The target is a type II toxin-antitoxin system RelE/ParE family toxin from Rhodobacterales.

Target sequence: MKVLLTATAEECLRAIWNHDRHYSETLADGFQRDIDRFMRDMIGDNPEIGHVWHAPRGIRRLIFRKRHNIFYVVRDGSAWILFIFDGRMDINQQIAEAGLDVETLIGRPDV

Starting minibinder sequence: MSLRGINFRRLSREEVDRLLDELLAEAFAGSDEAQPVEDHPAWRARAARRSRRTRRRLREAAPAMLYLLRRLNQ

All structures and binding effects described here are predictions, not measurements, and may be mistaken.

## Positions 46 and 55

Substituting R to K at position 46 and R to H at position 55 is predicted to leave binding about the same. In the parent, R46 in helix 2 only grazes target E10, and R55 in helix 3 grazes target E11 and R14. The pose shifts and neither replacement makes a steady contact, so little seems to be at stake. The parent is retained.

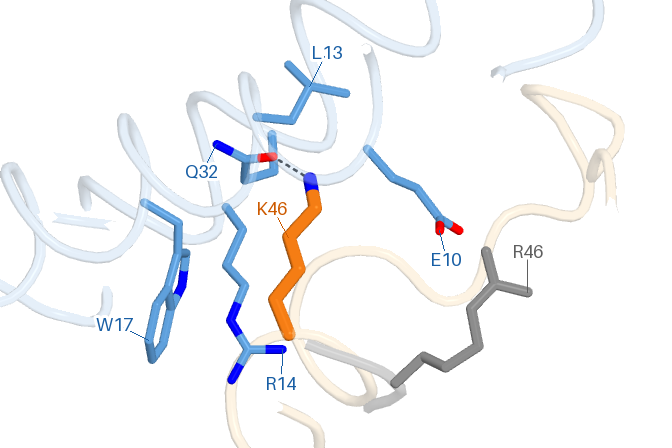
R to K at position 46 near target E10 and R14, with the parent overlaid on the new pose, the old side chain gray, the new one orange and target residues blue. Dashes in these pictures mark polar contacts in a single prediction; some don't hold up in repeat predictions, and the text doesn't count them.

## Position 66

With L to M at position 66, the modelled interaction is essentially unchanged. This helix 3 residue moves from target I95 to F85 and I91 as the pose shifts, apparently trading one hydrophobic contact surface for another. Binder R50 gains a salt bridge with target E10, while binder A27 leaves target T6. The substitution is dropped.

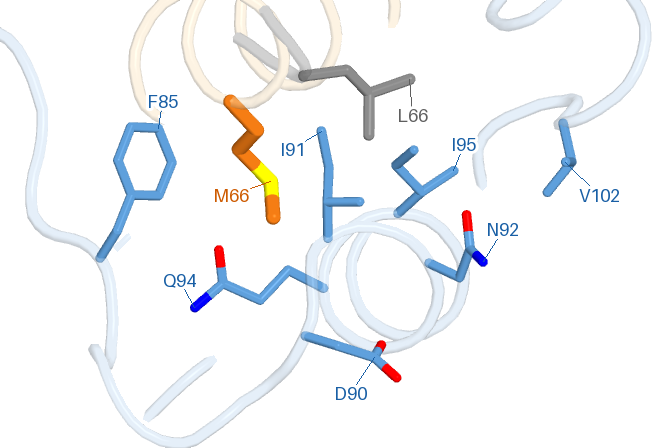
L to M at position 66, with target F85, I91 and I95.

## Position 40

H to P at position 40 is predicted to strengthen binding greatly. In helix 2, H40 has no steady target contact and P40 only brushes target D36, so direct contact hardly explains the gain. Proline restricts the backbone and may favor the altered pose. Binder R44 now packs against target W17 and binder L58 against target A7, and binder R50 pairs with target E10, while binder L20, L23 and L24 lose some packing. This mutant becomes the parent.

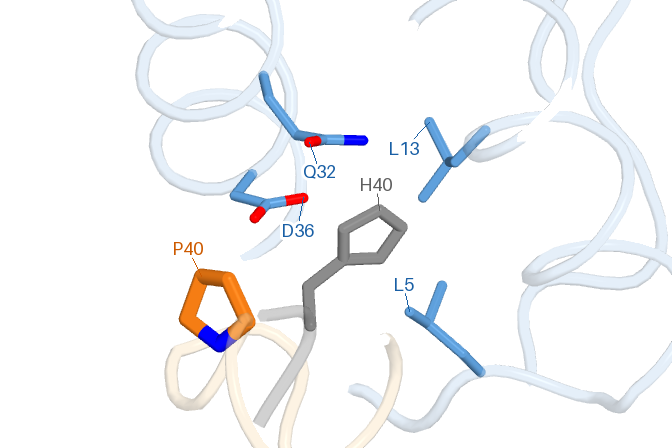
H to P at position 40, with target Q32 and D36.

## Positions 5 and 62

The modelled interaction gets much weaker with G to L at position 5 and A to G at position 62. Loop position 5 has no steady contact either way. In helix 3, A62 packs against target F83, whereas G62 makes no steady contact. The pose shifts, and binder L66 and L69 also lose packing. Glycine removes a methyl group and tends to destabilize helices, a plausible cause, though neither substitution is tested alone. Both are discarded.

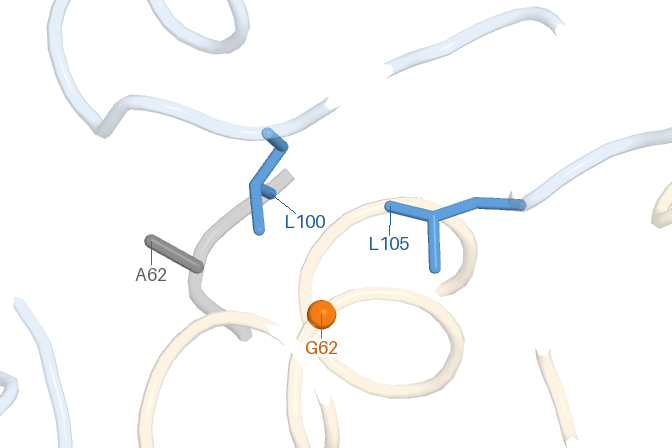
A to G at position 62, with target L100 and L105 and the parent overlaid on the new pose.

## Position 69

L to F at position 69 is predicted to weaken binding. In the parent, L69 in helix 3 sits among target W53, H54, I59 and F83. F69 keeps W53 but otherwise meets target R61, F71 and F85, and in the shifted pose binder A62, P63 and L66 lose contacts. The rigid ring probably fits this site less well than leucine, which is retained.

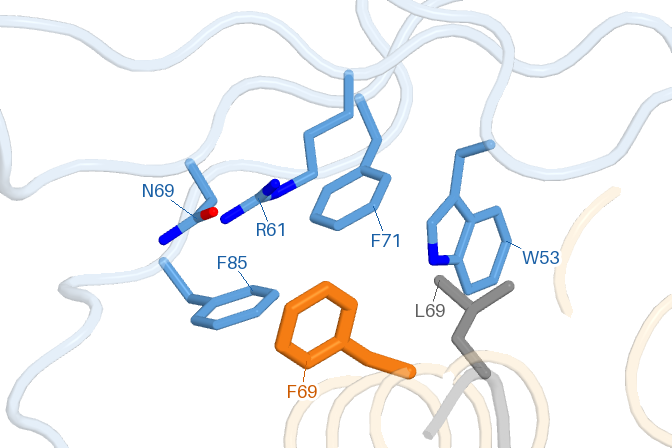
L to F at position 69, with target W53, R61, F71 and F85 and the parent overlaid on the new pose.

## Positions 31 and 72

Combining S to L at position 31 with L to V at position 72 has little predicted effect on binding. L31 in helix 1 rests against target W80, as serine does. In helix 3, the shorter V72 only just reaches target H54, against which leucine packs. Both sites may be tolerant, or the effects may cancel. The parent stays.

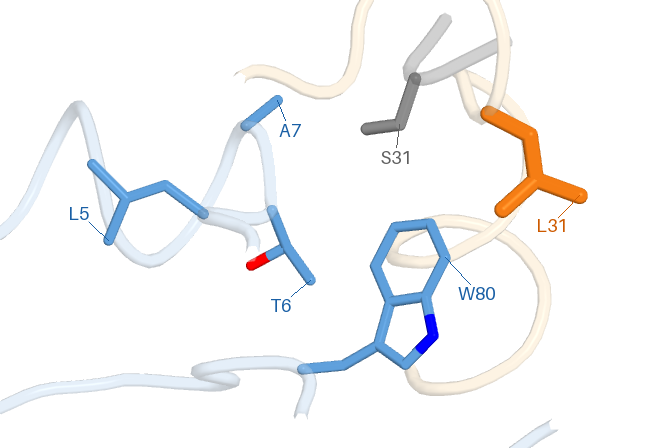
S to L at position 31, with target W80.

## Position 60

E to D at position 60 makes the modelled interaction much weaker. Both side chains in helix 3 pack against target L100. Elsewhere, binder A62 loses target F83, and binder R50 gains a salt bridge with target E11. These contacts do not account for so large a loss, although the lower helix propensity of aspartate could contribute. E60 is kept.

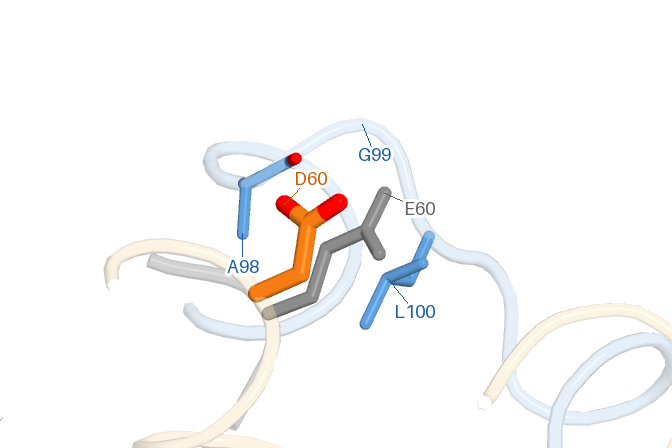
E to D at position 60, with target A98, G99 and L100.

## Positions 43 and 70

Together, W to R at position 43 and R to Q at position 70 are predicted to strengthen binding. In helix 2, W43 packs against target L5, E10, L13, R14 and Q32. R43 retains the L5 and E10 packing, hydrogen-bonds to Q32 and forms a salt bridge with target D36. A long, charged side chain plausibly suits this partly acidic surface. In helix 3, Q70 lies against target W53, whereas R70 lies against I91. The gain cannot be assigned to either substitution, and both are carried forward.

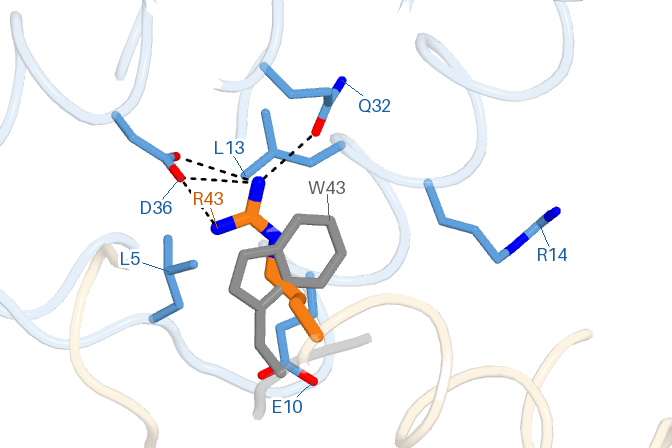
W to R at position 43, with target L5, E10, Q32 and D36.

## Position 69

For L to S at position 69, the prediction is much weaker binding. Of leucine's target partners, serine keeps W53 and loses H54, I59 and F83. The pose shifts, and binder A62 and L66 lose contacts with target aromatic rings. A small polar residue probably underfills this site. Taken with the phenylalanine mutant, this suggests that both shape and hydrophobicity matter. L69 stays.

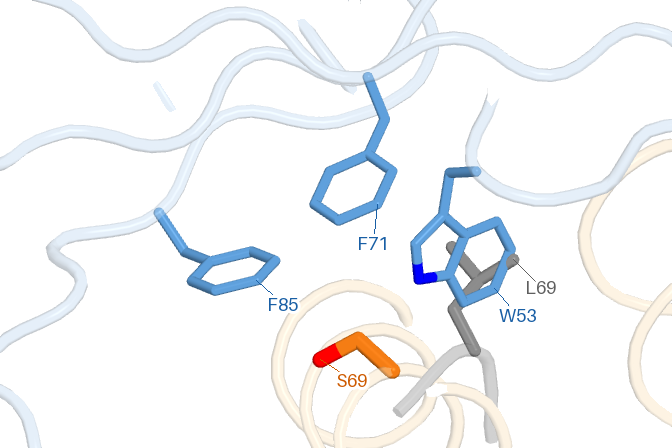
L to S at position 69, with target W53, F71 and F85 and the parent overlaid on the new pose.

## Positions 20 and 63

The modelled interaction holds steady with L to F at position 20 and P to E at position 63. F20 in helix 1 keeps target R57 and also reaches I59. In helix 3, E63 keeps target Q94 but exchanges F85 and I95 for I91. Binder A62 loses target F83 here too, so that loss need not signal a weaker design. Neither substitution is adopted.

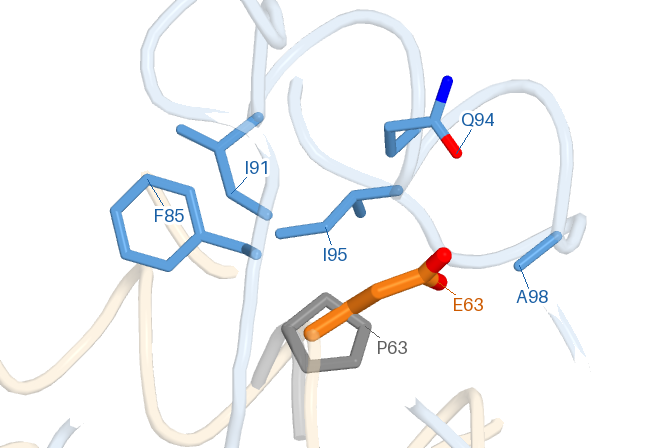
P to E at position 63, with target F85, I91, Q94 and I95.

## Positions 6 and 9

I to R at position 6 and R to M at position 9 leave predicted binding much as it is. Both lie in the binder's N-terminal loop. I6 and R6 each skim target D101, with R6 also brushing V102, while M9 gives up the faint contact of R9 with target L105 and I106. These positions appear peripheral, and the parent is unchanged.

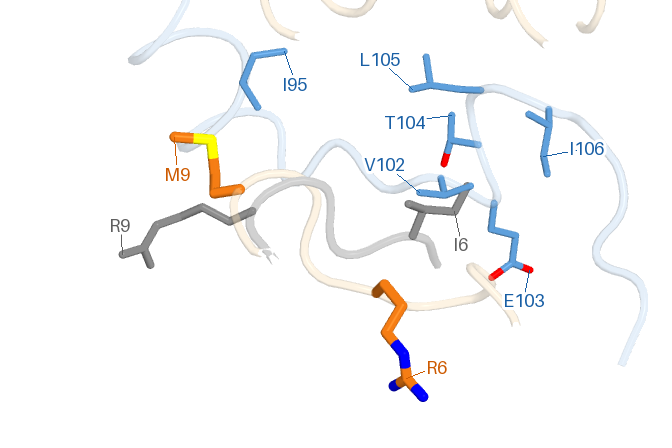
I to R at position 6 and R to M at position 9, with target V102, L105 and I106.

## Positions 7 and 31

A mutant carrying N to D at position 7 and S to R at position 31 is predicted to bind about as well as the parent. Loop position 7 has no steady contact in either form. R31 keeps the packing against target W80 and adds a salt bridge with target D76, but that pair may gain little over interacting with water. The mutant is set aside.

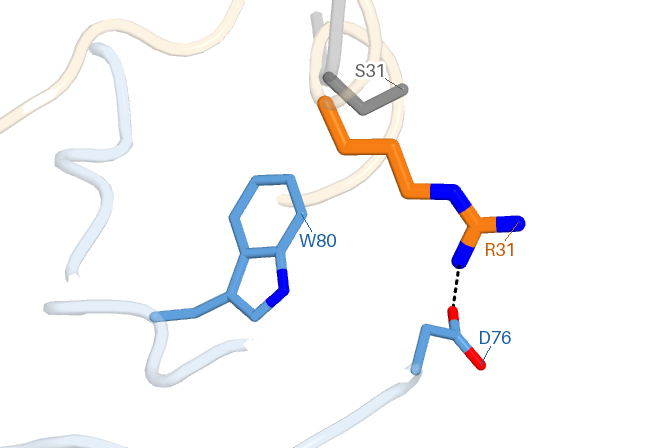
S to R at position 31, with target D76 and W80.

## Position 21

D to E at position 21 makes no appreciable difference to the modelled interaction. Either acid in helix 1 forms a salt bridge with target R57, whose flexible side chain presumably accommodates the extra length. D21 is retained.

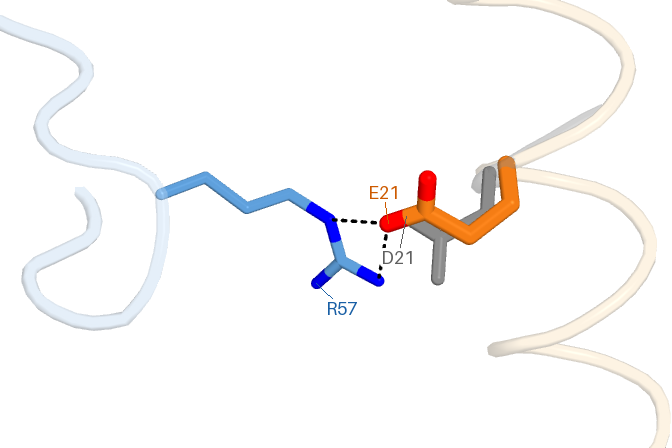
D to E at position 21, with target R57.

## Positions 9 and 63

With R to D at position 9 and P to R at position 63, predicted binding stays level. D9 loses the marginal contact with target L105 and I106. R63 keeps target F85 and replaces Q94 and I95 with I91. Mutants with either charge at position 63 thus fare like the parent, suggesting that proline is not essential there. The parent remains.

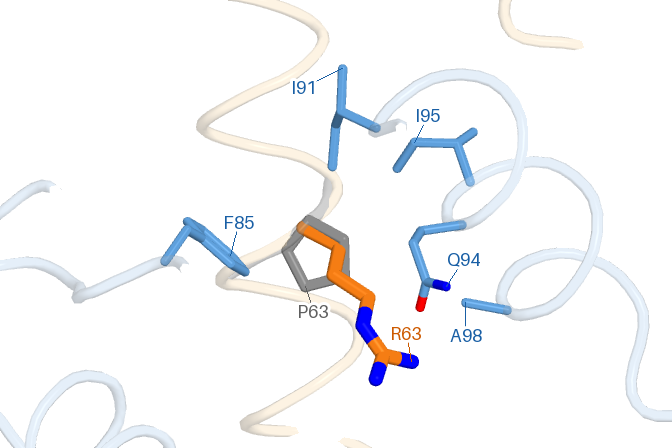
P to R at position 63, with target F85, I91, Q94 and I95.

## Positions 58 and 60

L to S at position 58 with E to K at position 60 is predicted to weaken binding sharply. In helix 3, L58 packs against target A7 and E11, which S58 merely grazes. K60 likewise only brushes target L100 and L105, where E60 packs against L100. The pose shifts, and binder F28, P63 and L66 lose contacts. Reduced hydrophobic bulk, charge reversal or both could be responsible. Both substitutions are rejected.

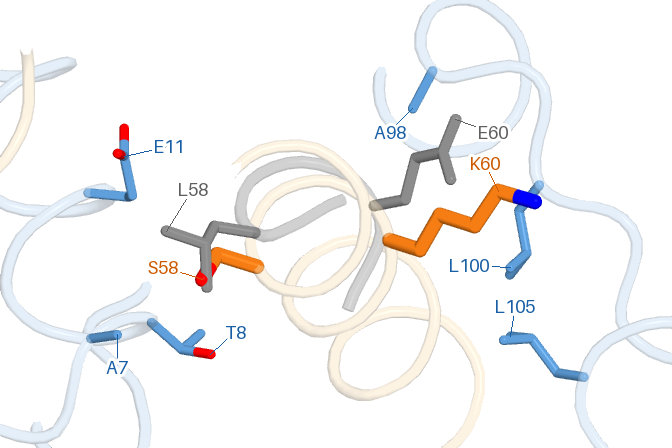
L to S at position 58 and E to K at position 60, with target A7, T8, E11 and L100.

## Position 27

The modelled interaction gets stronger with A to E at position 27. From helix 1, alanine scarcely reaches target T6 and T8, whereas glutamate hydrogen-bonds to both. Its length and carboxylate seem well matched to the threonine hydroxyls, and no other contacts change notably. This mutant becomes the parent.

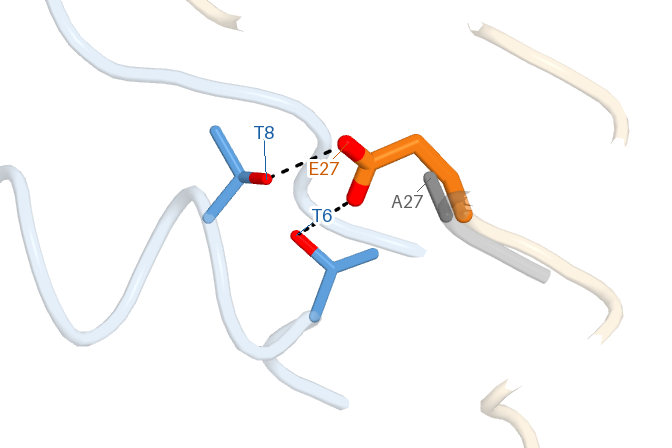
A to E at position 27, with target T6 and T8.

## Positions 62 and 70

A to V at position 62 and Q to K at position 70 are predicted to be roughly neutral for binding. V62 keeps target F83 but loses F85, while K70 keeps target W53 and adds I91. Elsewhere, binder R10 approaches the like-charged target R108, and binder A47 gains packing against target R14. Small gains and losses may offset each other. The parent is kept.

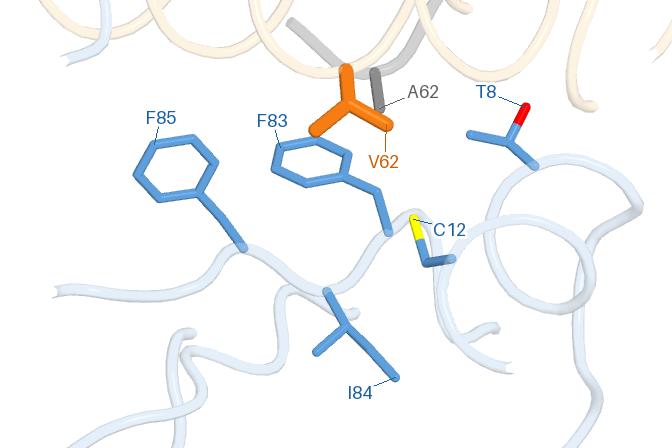
A to V at position 62, with target F83 and F85.

## Positions 5 and 35

G to R at position 5 and Q to R at position 35, both in loops, leave the modelled interaction about the same. Position 5 still has no steady contact. R35 preserves the hydrogen bond that Q35 makes with target L5, as expected for a bond between backbones. Neither substitution is carried forward.

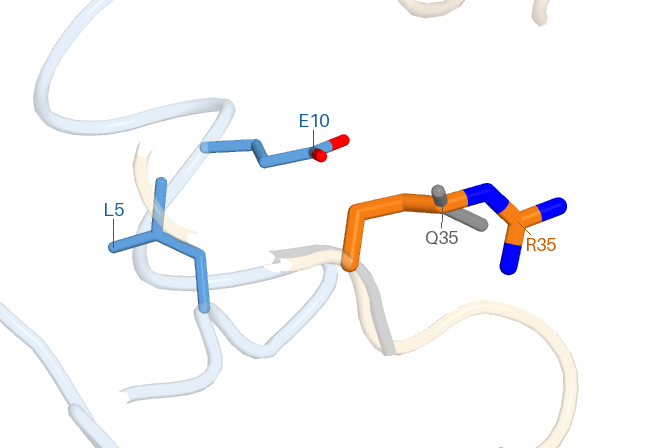
Q to R at position 35, with target L5 and E10.

## Resulting design

The best design carries A to E at position 27, H to P at position 40, W to R at position 43 and R to Q at position 70. It is predicted to bind much more strongly than the starting design, and its interface is modelled with confidence.

Final sequence: MSLRGINFRRLSREEVDRLLDELLAEEFAGSDEAQPVEDPPARRARAARRSRRTRRRLREAAPAMLYLLQRLNQ

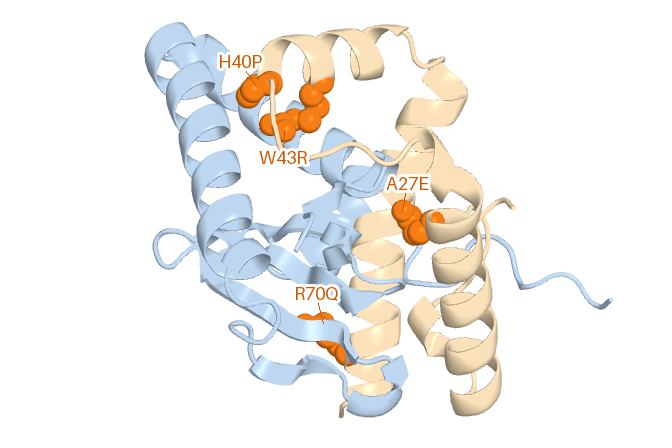
The final complex, with the target pale blue, the binder pale orange and side chains that differ from the start as orange spheres.

## What the predictions favor

The predictions favor hydrophobic packing from binder helix 3 onto target W53, I59, F71, F83 and F85. Leucine is preferred at position 69, supported by L66 and by alanine or valine at 62. Binder L58 covers target A7, T8 and E11, and binder E60 lies against target L100.

In helix 1, the favored residues are glutamate at 27 for target T6 and T8, and an acid at 21 that joins binder D17 at target R57. Binder F28, never varied, packs against target V73, R75, W80 and L82. The following loop pairs its backbone with target L5 and V3 through positions 35 and 37. In helix 2, proline is favored at 40, and arginines at 43, 44 and 46 meet target D36, D29 and E10, respectively, although the gain with R43 is seen only alongside Q70.

The predictions argue against phenylalanine or serine at binder position 69 and aspartate at 60. Glycine at 62, serine at 58 and lysine at 60 also warrant caution, though each appears only in a double mutant. Added contacts at position 31 and changes in the N-terminal loop bring no predicted benefit in the combinations tried.